Side-chain replacements in a nanobody against a THAP4-like domain

The target is a THAP4-like heme-binding beta-barrel domain-containing protein from Pentapetalae.

Target sequence: MEDVTATASPDIPMHPAIAPISYLLGTWKGQGEGGFPTINSFSYVEHLNFSHSGKPFIAYTQKTWKLNSGEPMHAESGFWRPKPDGSIEVVISQSTGLVEVQSF

Starting nanobody, numbered sequentially along the chain like the target: EVQLLESGGGLVQAGDSLRLSCAASGRTSGIKAMGWFRQAPGKEREFVAAINLKLGGTYYADSVKGRFTISRDNAKNTVYLQMNSLKPEDTAIYYCAASPLFFGLDRGPEGLYVYWGQGTQVTVSS

Modelled complex:
């Protein structure tokens, strides 16, 4: 069973601004069932990856595909950006063409 | 910002059912996943269930599979936890949680959920 794979040791020093969200770094893997509770339910796989380059933000990607066929489903990428007020801005572009900017 | 409000907790007997609700308000359009965690007295908070709000995928801890069902109201920003065949071991404070980022990982790592409710008590007497 492979639920989470954390990034090994990064060679680049971490920027202090991302320290509070550094628990995100690495690769996250999950499996779920879509279409539940319908008769046409199906299984899918999600991979999330968070990385940094020593700058004050975390790069983020997410990919999803059907388990049995490997057919690609949802995908998105963007950045998690710590702000001076302590909030985190998340800027994301989705494969559907949607763009999101969120703060929390 | 997002606010989460749990309801439906209470005192019941073993074998009974309860339905918890979690209503999300505020900037809810960006929420990608919602889930339930619980914390029993003297124990660490543990994952219970999650739902991917885009794809509809559901995830459950082994201890509740077959007894609990997470679902959502398509017309509202509300998720439910239907808890059947309750056991004294299910006694805990149940927390609703939400994430703007992922689709309900079955490990339930707390760090991936950024919004949390205040919790609702569920007590199951034998």
């Amino acid at each position: 069973m492979e639920d989470v794979t954390a990034t090994a040791s990064p060679d680049i020093p971490m920027h202090p601004a991302i320290a509070p969200i550094s628990y995100l770094l690495g690769t996250w893997k999950g499996q779920g069932e879509g279409g539940f509770p319908t008769i046409n339910s199906f299984s899918y796989v999600e991979h999330l990856n968070f990385s940094h380059s020593g700058k004050p933000f975390i790069a983020y990607t997410q990919k999803t595909w059907k388990l049995n066929s490997g057919e690609p489903m949802h995908a998105e990428s963007g950045f998690w950006r710590p702000k001076p007020d302590g909030s985190i801005e998340v800027v994301i572009s989705q494969s559907t063409g949607l763009v999101e900017v969120q703060s929390f | 910002e997002v606010q989460l409000l749990e309801s439906g907790g209470g005192l019941v007997q073993a074998g009974d059912s309860l339905r918890l609700s979690c209503a999300a308000s505020g900037r809810t359009s960006g929420i990608k996943a919602m889930g339930w965690f619980r914390q029993a007295p003297g124990k660490e908070r543990e994952f219970v269930a999650a739902i991917n709000l885009k794809l509809g995928g559901t995830y459950y801890a082994d201890s509740v599979k077959g007894r609990f069902t997470i679902s959502r109201d398509n017309a509202k920003n509300t998720v439910y936890l239907q808890m059947n065949s309750l056991k004294p071991e299910d006694t805990a404070i149940y927390y609703c949680a939400a994430s703007p980022l992922f689709f309900g990982l079955d490990r339930g790592p707390e760090g991936l959920y950024v919004y949390w409710g205040q919790g609702t008590q569920v007590t199951v007497s034998s």

Every structure and every change in binding described here comes from computation, not from measurement.

The first trial is F102N, in the binder's CDR3. Predicted binding by this variant resembles that of the starting design, which remains the template. Phe102 only grazes the target's Leu48. Asn102 lies against the target's His74, hydrogen-bonds to it, and reaches Gln62 through a backbone hydrogen bond, while the binder's Leu112 loses its packing against target Leu24. New hydrogen bonds need not bring a net gain, since polar groups must give up water to form them.

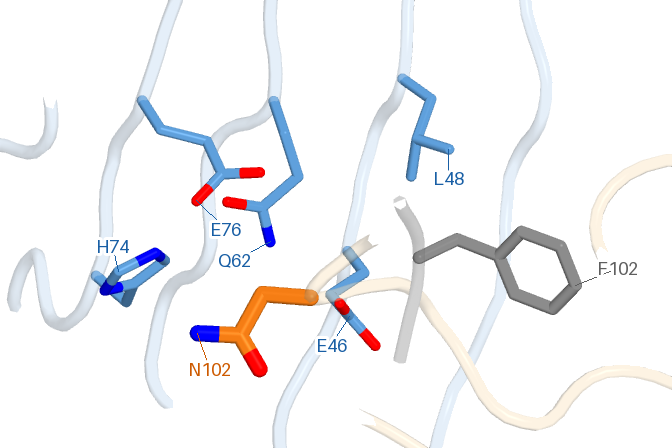
F102N near target Leu48, Gln62 and His74, with the old side chain gray, the new one orange and the target's residues blue. Only one of the repeated predictions is pictured each time, with dashes for its possible hydrogen bonds; only those that persist from model to model count as bonds in the text.

Against the target, the P100I form, also altered in CDR3, is predicted to perform better than the template. Pro100 rests on the target's Phe104, whereas Ile100 settles against Val90 and Gln102. The binder's Tyr115 gains a hydrogen bond to that same Gln102, although its Tyr59 and Leu112 lose contact with target Gln31 and Leu24, respectively. A branched hydrophobic side chain probably fills this patch of the strands more fully than proline's compact ring. P100I enters the template.

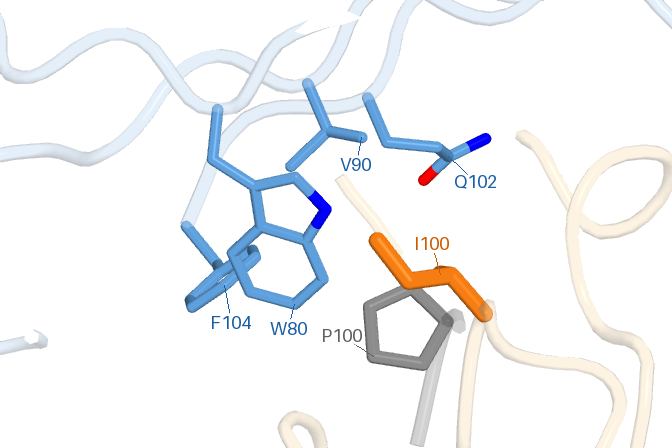
P100I with target Val90, Gln102 and Phe104.

Incorporating S29H in CDR1 is expected to leave affinity much as it is. Serine and histidine both merely brush the target's Glu100, so the larger ring finds nothing new to hold. The template keeps Ser29.

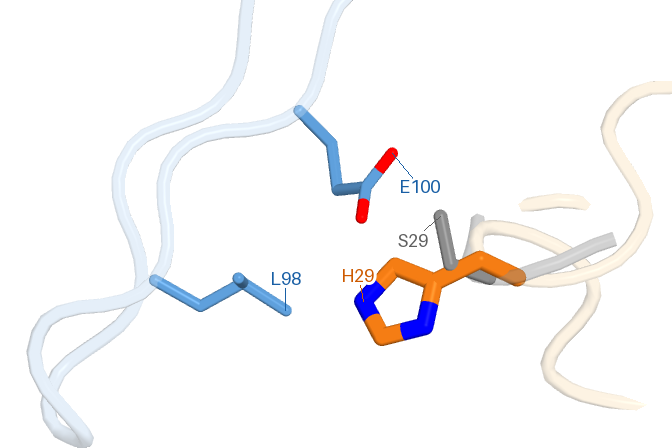
S29H with target Leu98 and Glu100.

Swap in G104D, in CDR3, and the nanobody ends up a weaker binder in the prediction. Gly104 has only faint contact with the target's Gln31 and Tyr44. Asp104 leans on Gln31 and makes a backbone hydrogen bond to Glu46. Elsewhere, the binder's Ser29, Lys32 and Leu101 gain contacts with target Glu100, Glu76 and Leu48, respectively. These additions do not explain the decline. A negative charge near Glu46, or the loss of glycine's backbone freedom, may outweigh them. Gly104 stays.

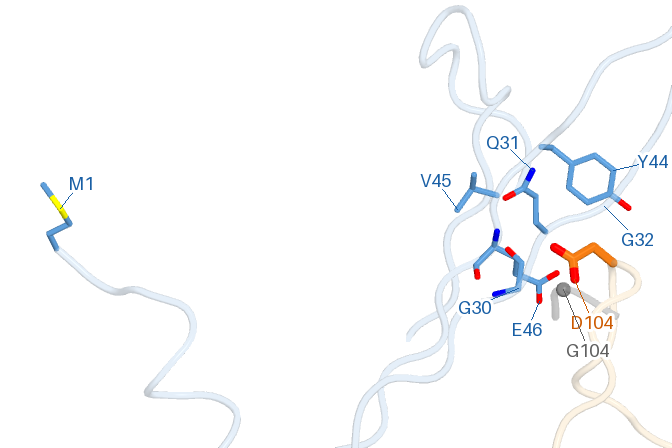
G104D with target Gln31, Tyr44 and Glu46.

The next replacement is R107K in CDR3, and the modelled hold on the target is neither tighter nor looser. Arg107 skims the target's Met1, and Lys107 skims Glu2. The charge is conserved and neither side chain engages firmly. A backbone hydrogen bond appears between binder Gly57 and target Glu33 without evident benefit, and the template is unchanged.

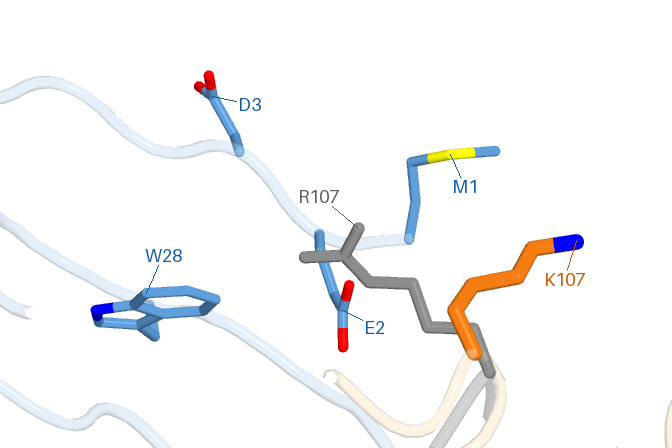
R107K with target Met1, Glu2 and Asp3.

Predicted binding by the I100W variant trails that of the template. Where Ile100 meets the target's Val90 and Gln102, tryptophan covers Trp80, Val90 and Phe104. The binder's Lys32 gains a salt bridge to target Glu76, but its Tyr115 loses the hydrogen bond to target Gln102. The bulky ring may disturb the fit around Gln102, suggesting that shape matters here as well as hydrophobicity. Ile100 is retained.

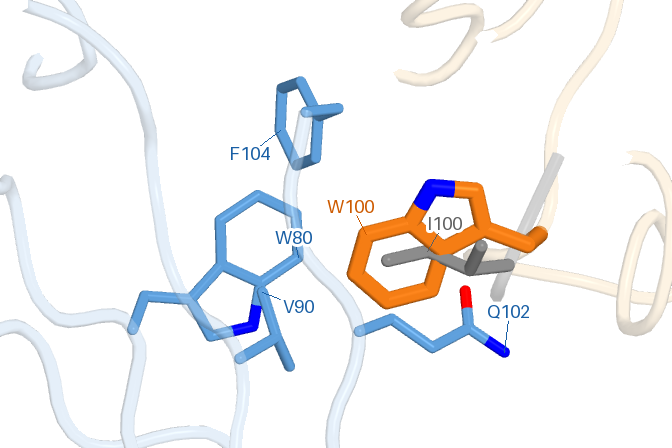
I100W with target Trp80, Val90, Gln102 and Phe104.

The I100Q form is computed to perform far worse against the target than the template. The variant cannot be placed reliably, so its contacts are unknown. A plausible reason is that a polar amide makes a poor substitute for isoleucine beside the target's nonpolar Val90. The replacement is dropped.

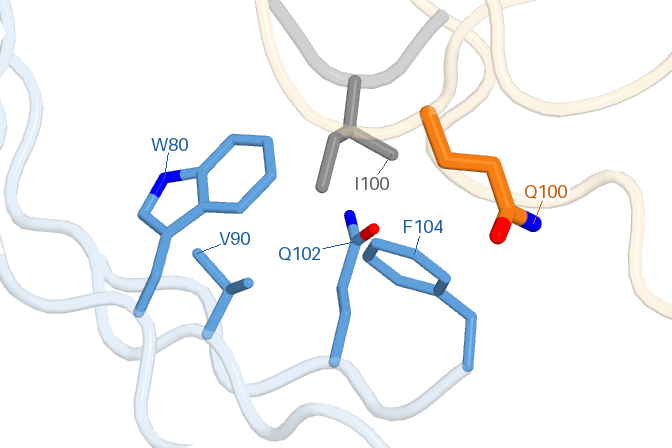
I100Q with target Trp80, Val90, Gln102 and Phe104.

Incorporating D106E in CDR3 should, by prediction, make little difference to affinity. Asp106 hydrogen-bonds to the backbone of the target's Met1, while the longer Glu106 gives up that bond and just reaches Gln31. The binder's Lys32, Gly57 and Leu101 pick up contacts with target Glu76, Glu33 and Leu48, respectively. Either these changes balance out or none matters much. The template keeps Asp106.

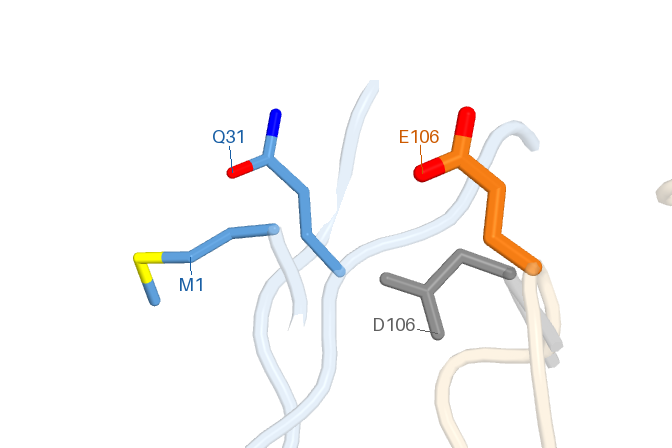
D106E with target Met1 and Gln31.

Swap in L112F, further along CDR3, and the result is a stronger predicted binder. In the template, Leu112 scarcely reaches the target's Leu24 and Leu48. Phe112 presses against both, and against Trp28 and Met1 as well. The binder's Leu101 also gains packing against target Leu48, its Phe103 meets target Tyr44, and its Ser29 hydrogen-bonds to target Glu100. The larger, flat ring seems to fill a hydrophobic space between helix and strands that leucine leaves partly empty. L112F joins P100I in the template.

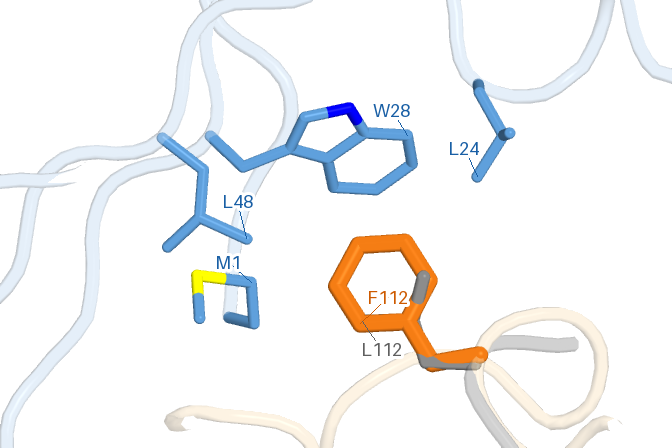
L112F with target Met1, Leu24, Trp28 and Leu48.

With G108Y in CDR3, the computed grip on the target stays about the same. Gly108 lies at the fringe of the target's Met1, and Tyr108 finds no lasting partner. The binder's Ser29 and Phe103 lose their recently gained contacts at no clear cost. An aromatic ring apparently adds little unless it has a surface to cover, and Gly108 remains.

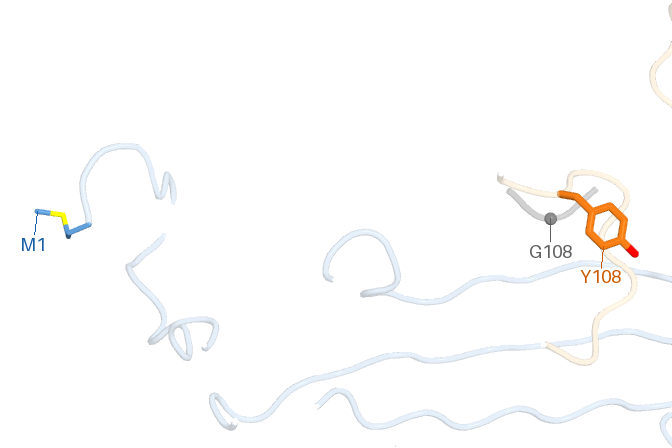
G108Y with target Met1.

Binding by the D106K variant is predicted to match that of the template. In the current template, Asp106 rests against the target's Gln31 and hydrogen-bonds to its backbone, but also sits near the like charge of Glu46. Lysine removes that repulsion yet makes no stable contact, and binder Phe103 leaves target Tyr44. Together with D106E, this suggests a tolerant position where charge counts for little overall. Asp106 is kept.

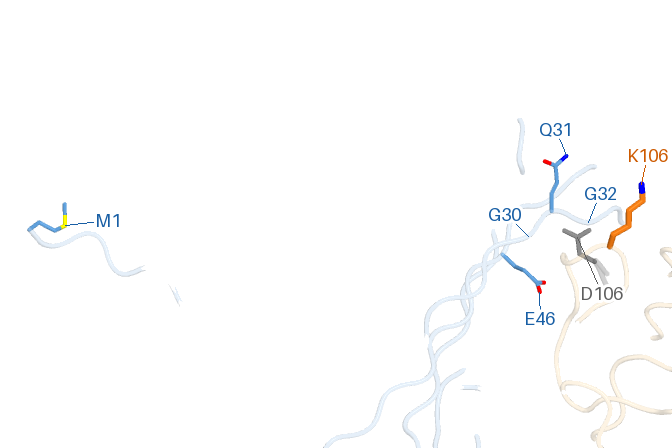
D106K with target Gln31 and Glu46.

Against the target, the V114D form, another CDR3 variant, performs far worse than the template in the model. Val114 nestles against the target's Trp80 and Phe104, whereas the aspartate variant yields no trustworthy arrangement of the complex. Burying a carboxylate against these aromatic rings would strip away its water without supplying a partner for the charge, which probably accounts for the drop. Val114 stays.

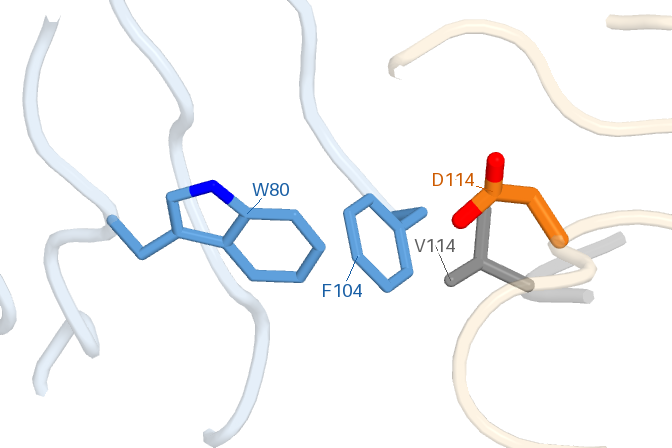
V114D with target Trp80 and Phe104.

Incorporating F112Y is predicted to reduce affinity sharply. Phe112 contacts the target's Met1, Leu24, Trp28 and Leu48, but with tyrosine the binder's position on the target is too uncertain to interpret. The only addition is a hydroxyl group, which may be too polar or too long for this hydrophobic space. The template keeps Phe112.

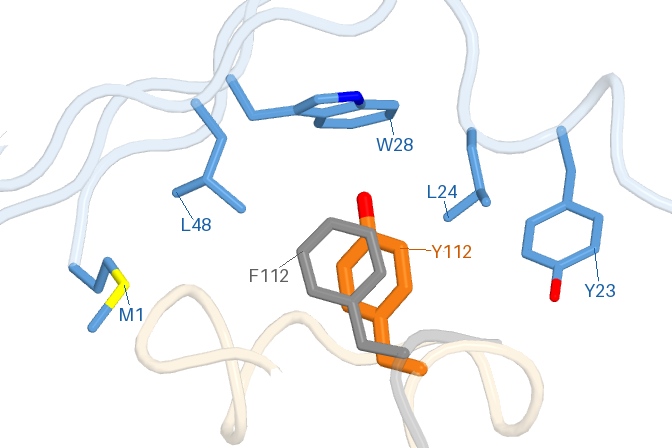
F112Y with target Met1, Leu24, Trp28 and Leu48.

Swap in P109A, in CDR3, and the nanobody is expected to bind more weakly. Pro109 lies against the target's Trp28, a contact that alanine does not sustain. The binder's Ser29 and Phe103 also lose hold of target Glu100 and Tyr44, respectively. Proline stacks well on aromatic rings and restrains the backbone, so it may both supply a contact and shape the loop. It remains in the template.

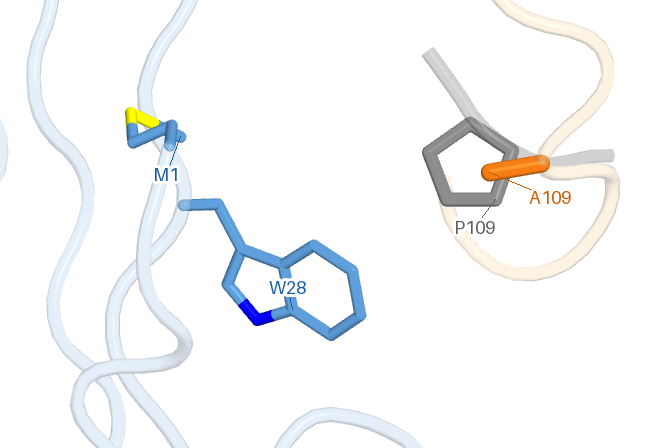
P109A with target Met1 and Trp28.

The replacement L55Y lies in CDR2, and its predicted effect is a tighter hold on the target. Leu55 contacts the target's Tyr44 and Met73 and shares a backbone hydrogen bond with Gly35. Tyr55 keeps the packing but not the hydrogen bond. The binder's Tyr115 gains packing against target Gln102, while its Phe103 loses contact with target Tyr44. The contacts alone do not settle why this helps, though a broad ring may suit the aromatic and methionine surface better than leucine does. L55Y is added to the template.

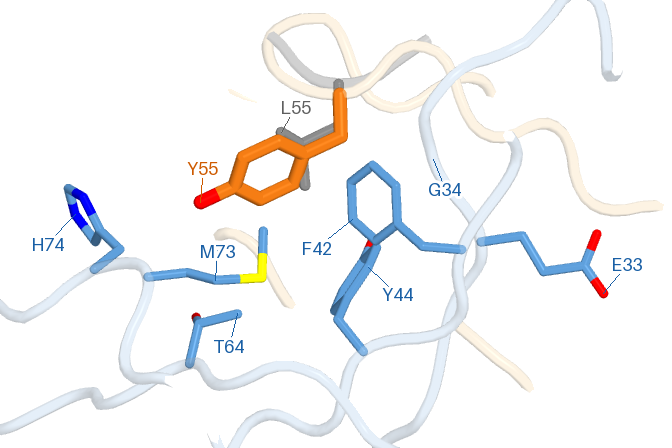
L55Y with target Tyr44 and Met73.

Computed binding by the F112S variant falls far behind that of the template. Phe112 now sits against the target's Leu24, Trp28 and Leu48, and serine keeps a steady hold on none of them. Binder Tyr115 also loses its packing against target Gln102. A small polar side chain presumably leaves the hydrophobic space unfilled. Phe112 is retained.

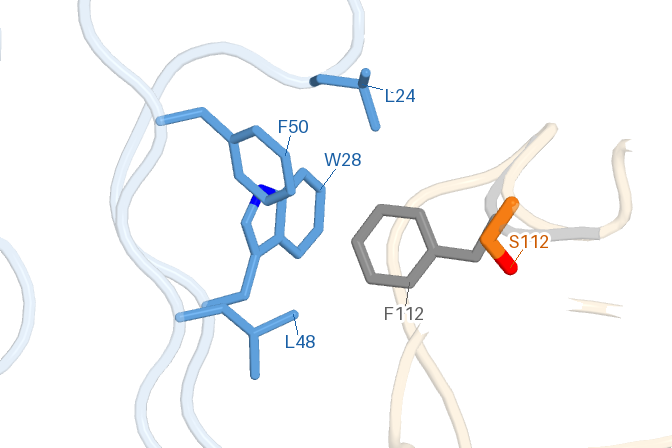
F112S with target Leu24, Trp28 and Leu48.

Against the target, the F112Y form, this time built on the template containing Tyr55, is predicted to perform worse. The decline is smaller than before, and the contacts can now be read. Tyr112 keeps the target's Leu24 but loses Trp28 and Leu48, and the binder's Pro109 comes away from Trp28 too. This fits the idea that the hydroxyl prevents the ring from seating as phenylalanine does. The template is unchanged.

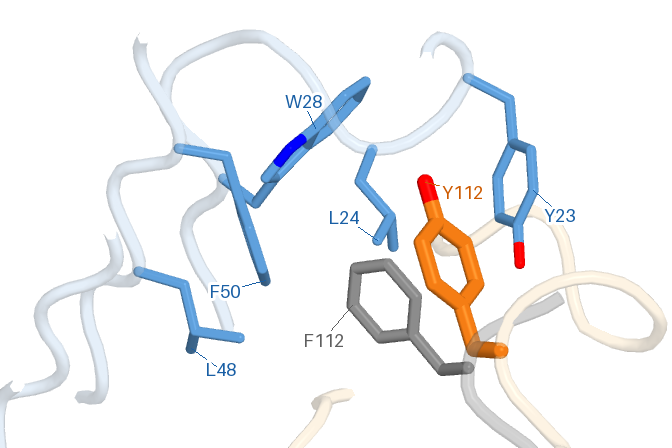
F112Y in the Tyr55 template, with target Leu24, Trp28 and Leu48.

Incorporating G30K in CDR1 is expected to cut affinity substantially. The binder's Gly30 lies lightly against the target's Glu100 and Gln102. Lys30 presses on Gln102, and binder Lys32 gains a salt bridge to Glu100. However, the binder's Arg27 and Ser29 lose their hydrogen bonds to target Gln102 and Glu100, respectively, and its Val114 leaves target Trp80. A long side chain probably pushes CDR1 off a strand that glycine lets it approach closely. Gly30 stays.

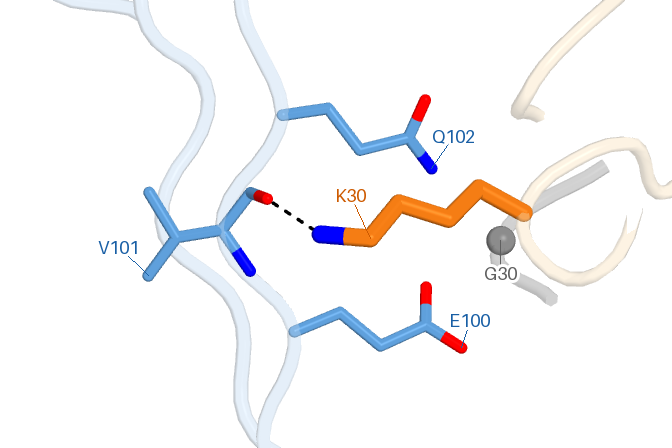
G30K with target Glu100, Val101 and Gln102.

Swap in I100T and the nanobody becomes a much weaker binder in the prediction. In this template Ile100 contacts the target's Trp80, Val90 and Gln102, and threonine retains only Gln102. The binder's Arg27 and Ser29 lose their hydrogen bonds, and its Tyr115 loses packing against target Gln102. Threonine is branched like isoleucine but smaller and polar, so, as with glutamine, the likely problem is the loss of hydrophobic fit. The template keeps Ile100.

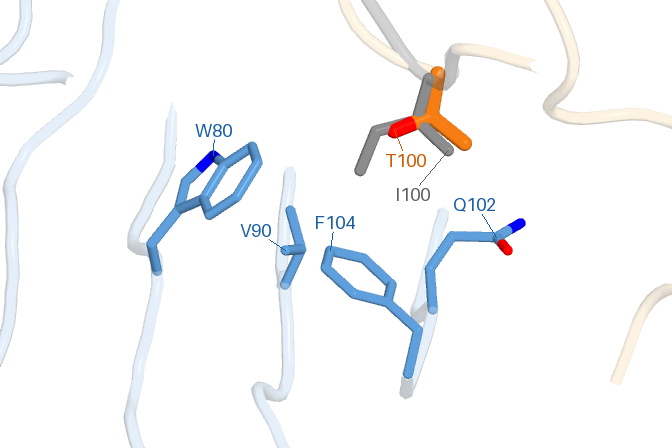
I100T with target Trp80, Val90 and Gln102.

The best design overall is L55Y+P100I+L112F. It is predicted to bind far better than the starting nanobody, and its modelled interface carries moderate confidence.

Final sequence: EVQLLESGGGLVQAGDSLRLSCAASGRTSGIKAMGWFRQAPGKEREFVAAINLKYGGTYYADSVKGRFTISRDNAKNTVYLQMNSLKPEDTAIYYCAASILFFGLDRGPEGFYVYWGQGTQVTVSS

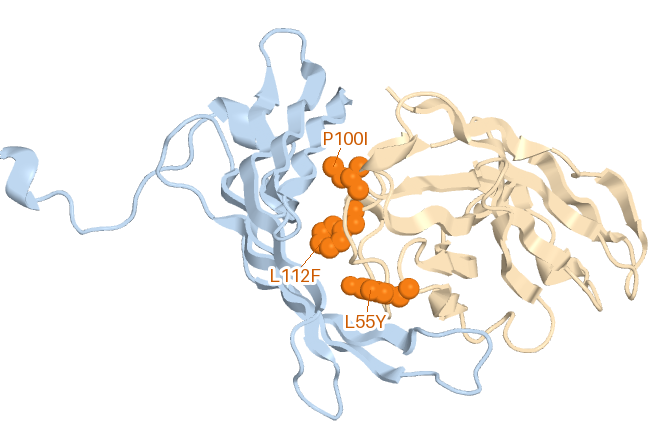
The final complex, with the target pale blue, the binder pale orange and the side chains changed by L55Y+P100I+L112F as orange spheres.

The predictions favor a binder that covers this target's hydrophobic surfaces with nonpolar side chains of the right size, mostly from CDR3. Against target Leu24, Trp28 and Leu48, they favor phenylalanine at binder position 112 over leucine, tyrosine or serine, with Pro109 alongside on Trp28. Around target Trp80, Val90, Gln102 and Phe104, they favor isoleucine at binder position 100 and an uncharged, nonpolar residue such as valine at 114. In CDR2, they prefer tyrosine to leucine at position 55, against target Tyr44 and Met73.

Other contacts support the final model but are not tested directly. The binder's Leu101 lies against target Leu48, Phe50, Tyr60 and Trp80, and its Tyr115 engages target Gln102, Ser103 and Phe104.

The predictions disfavor polar or charged side chains at binder positions 100, 112 and 114, a ring as large as tryptophan at 100, and alanine at 109. They also favor keeping the binder's glycines at 30 and 104 over the charged residues tried there. Binder positions 29, 102, 106, 107 and 108 tolerate the replacements tried but gain nothing clear from them. Throughout, a snug hydrophobic fit is a better guide to predicted affinity than an extra hydrogen bond or salt bridge.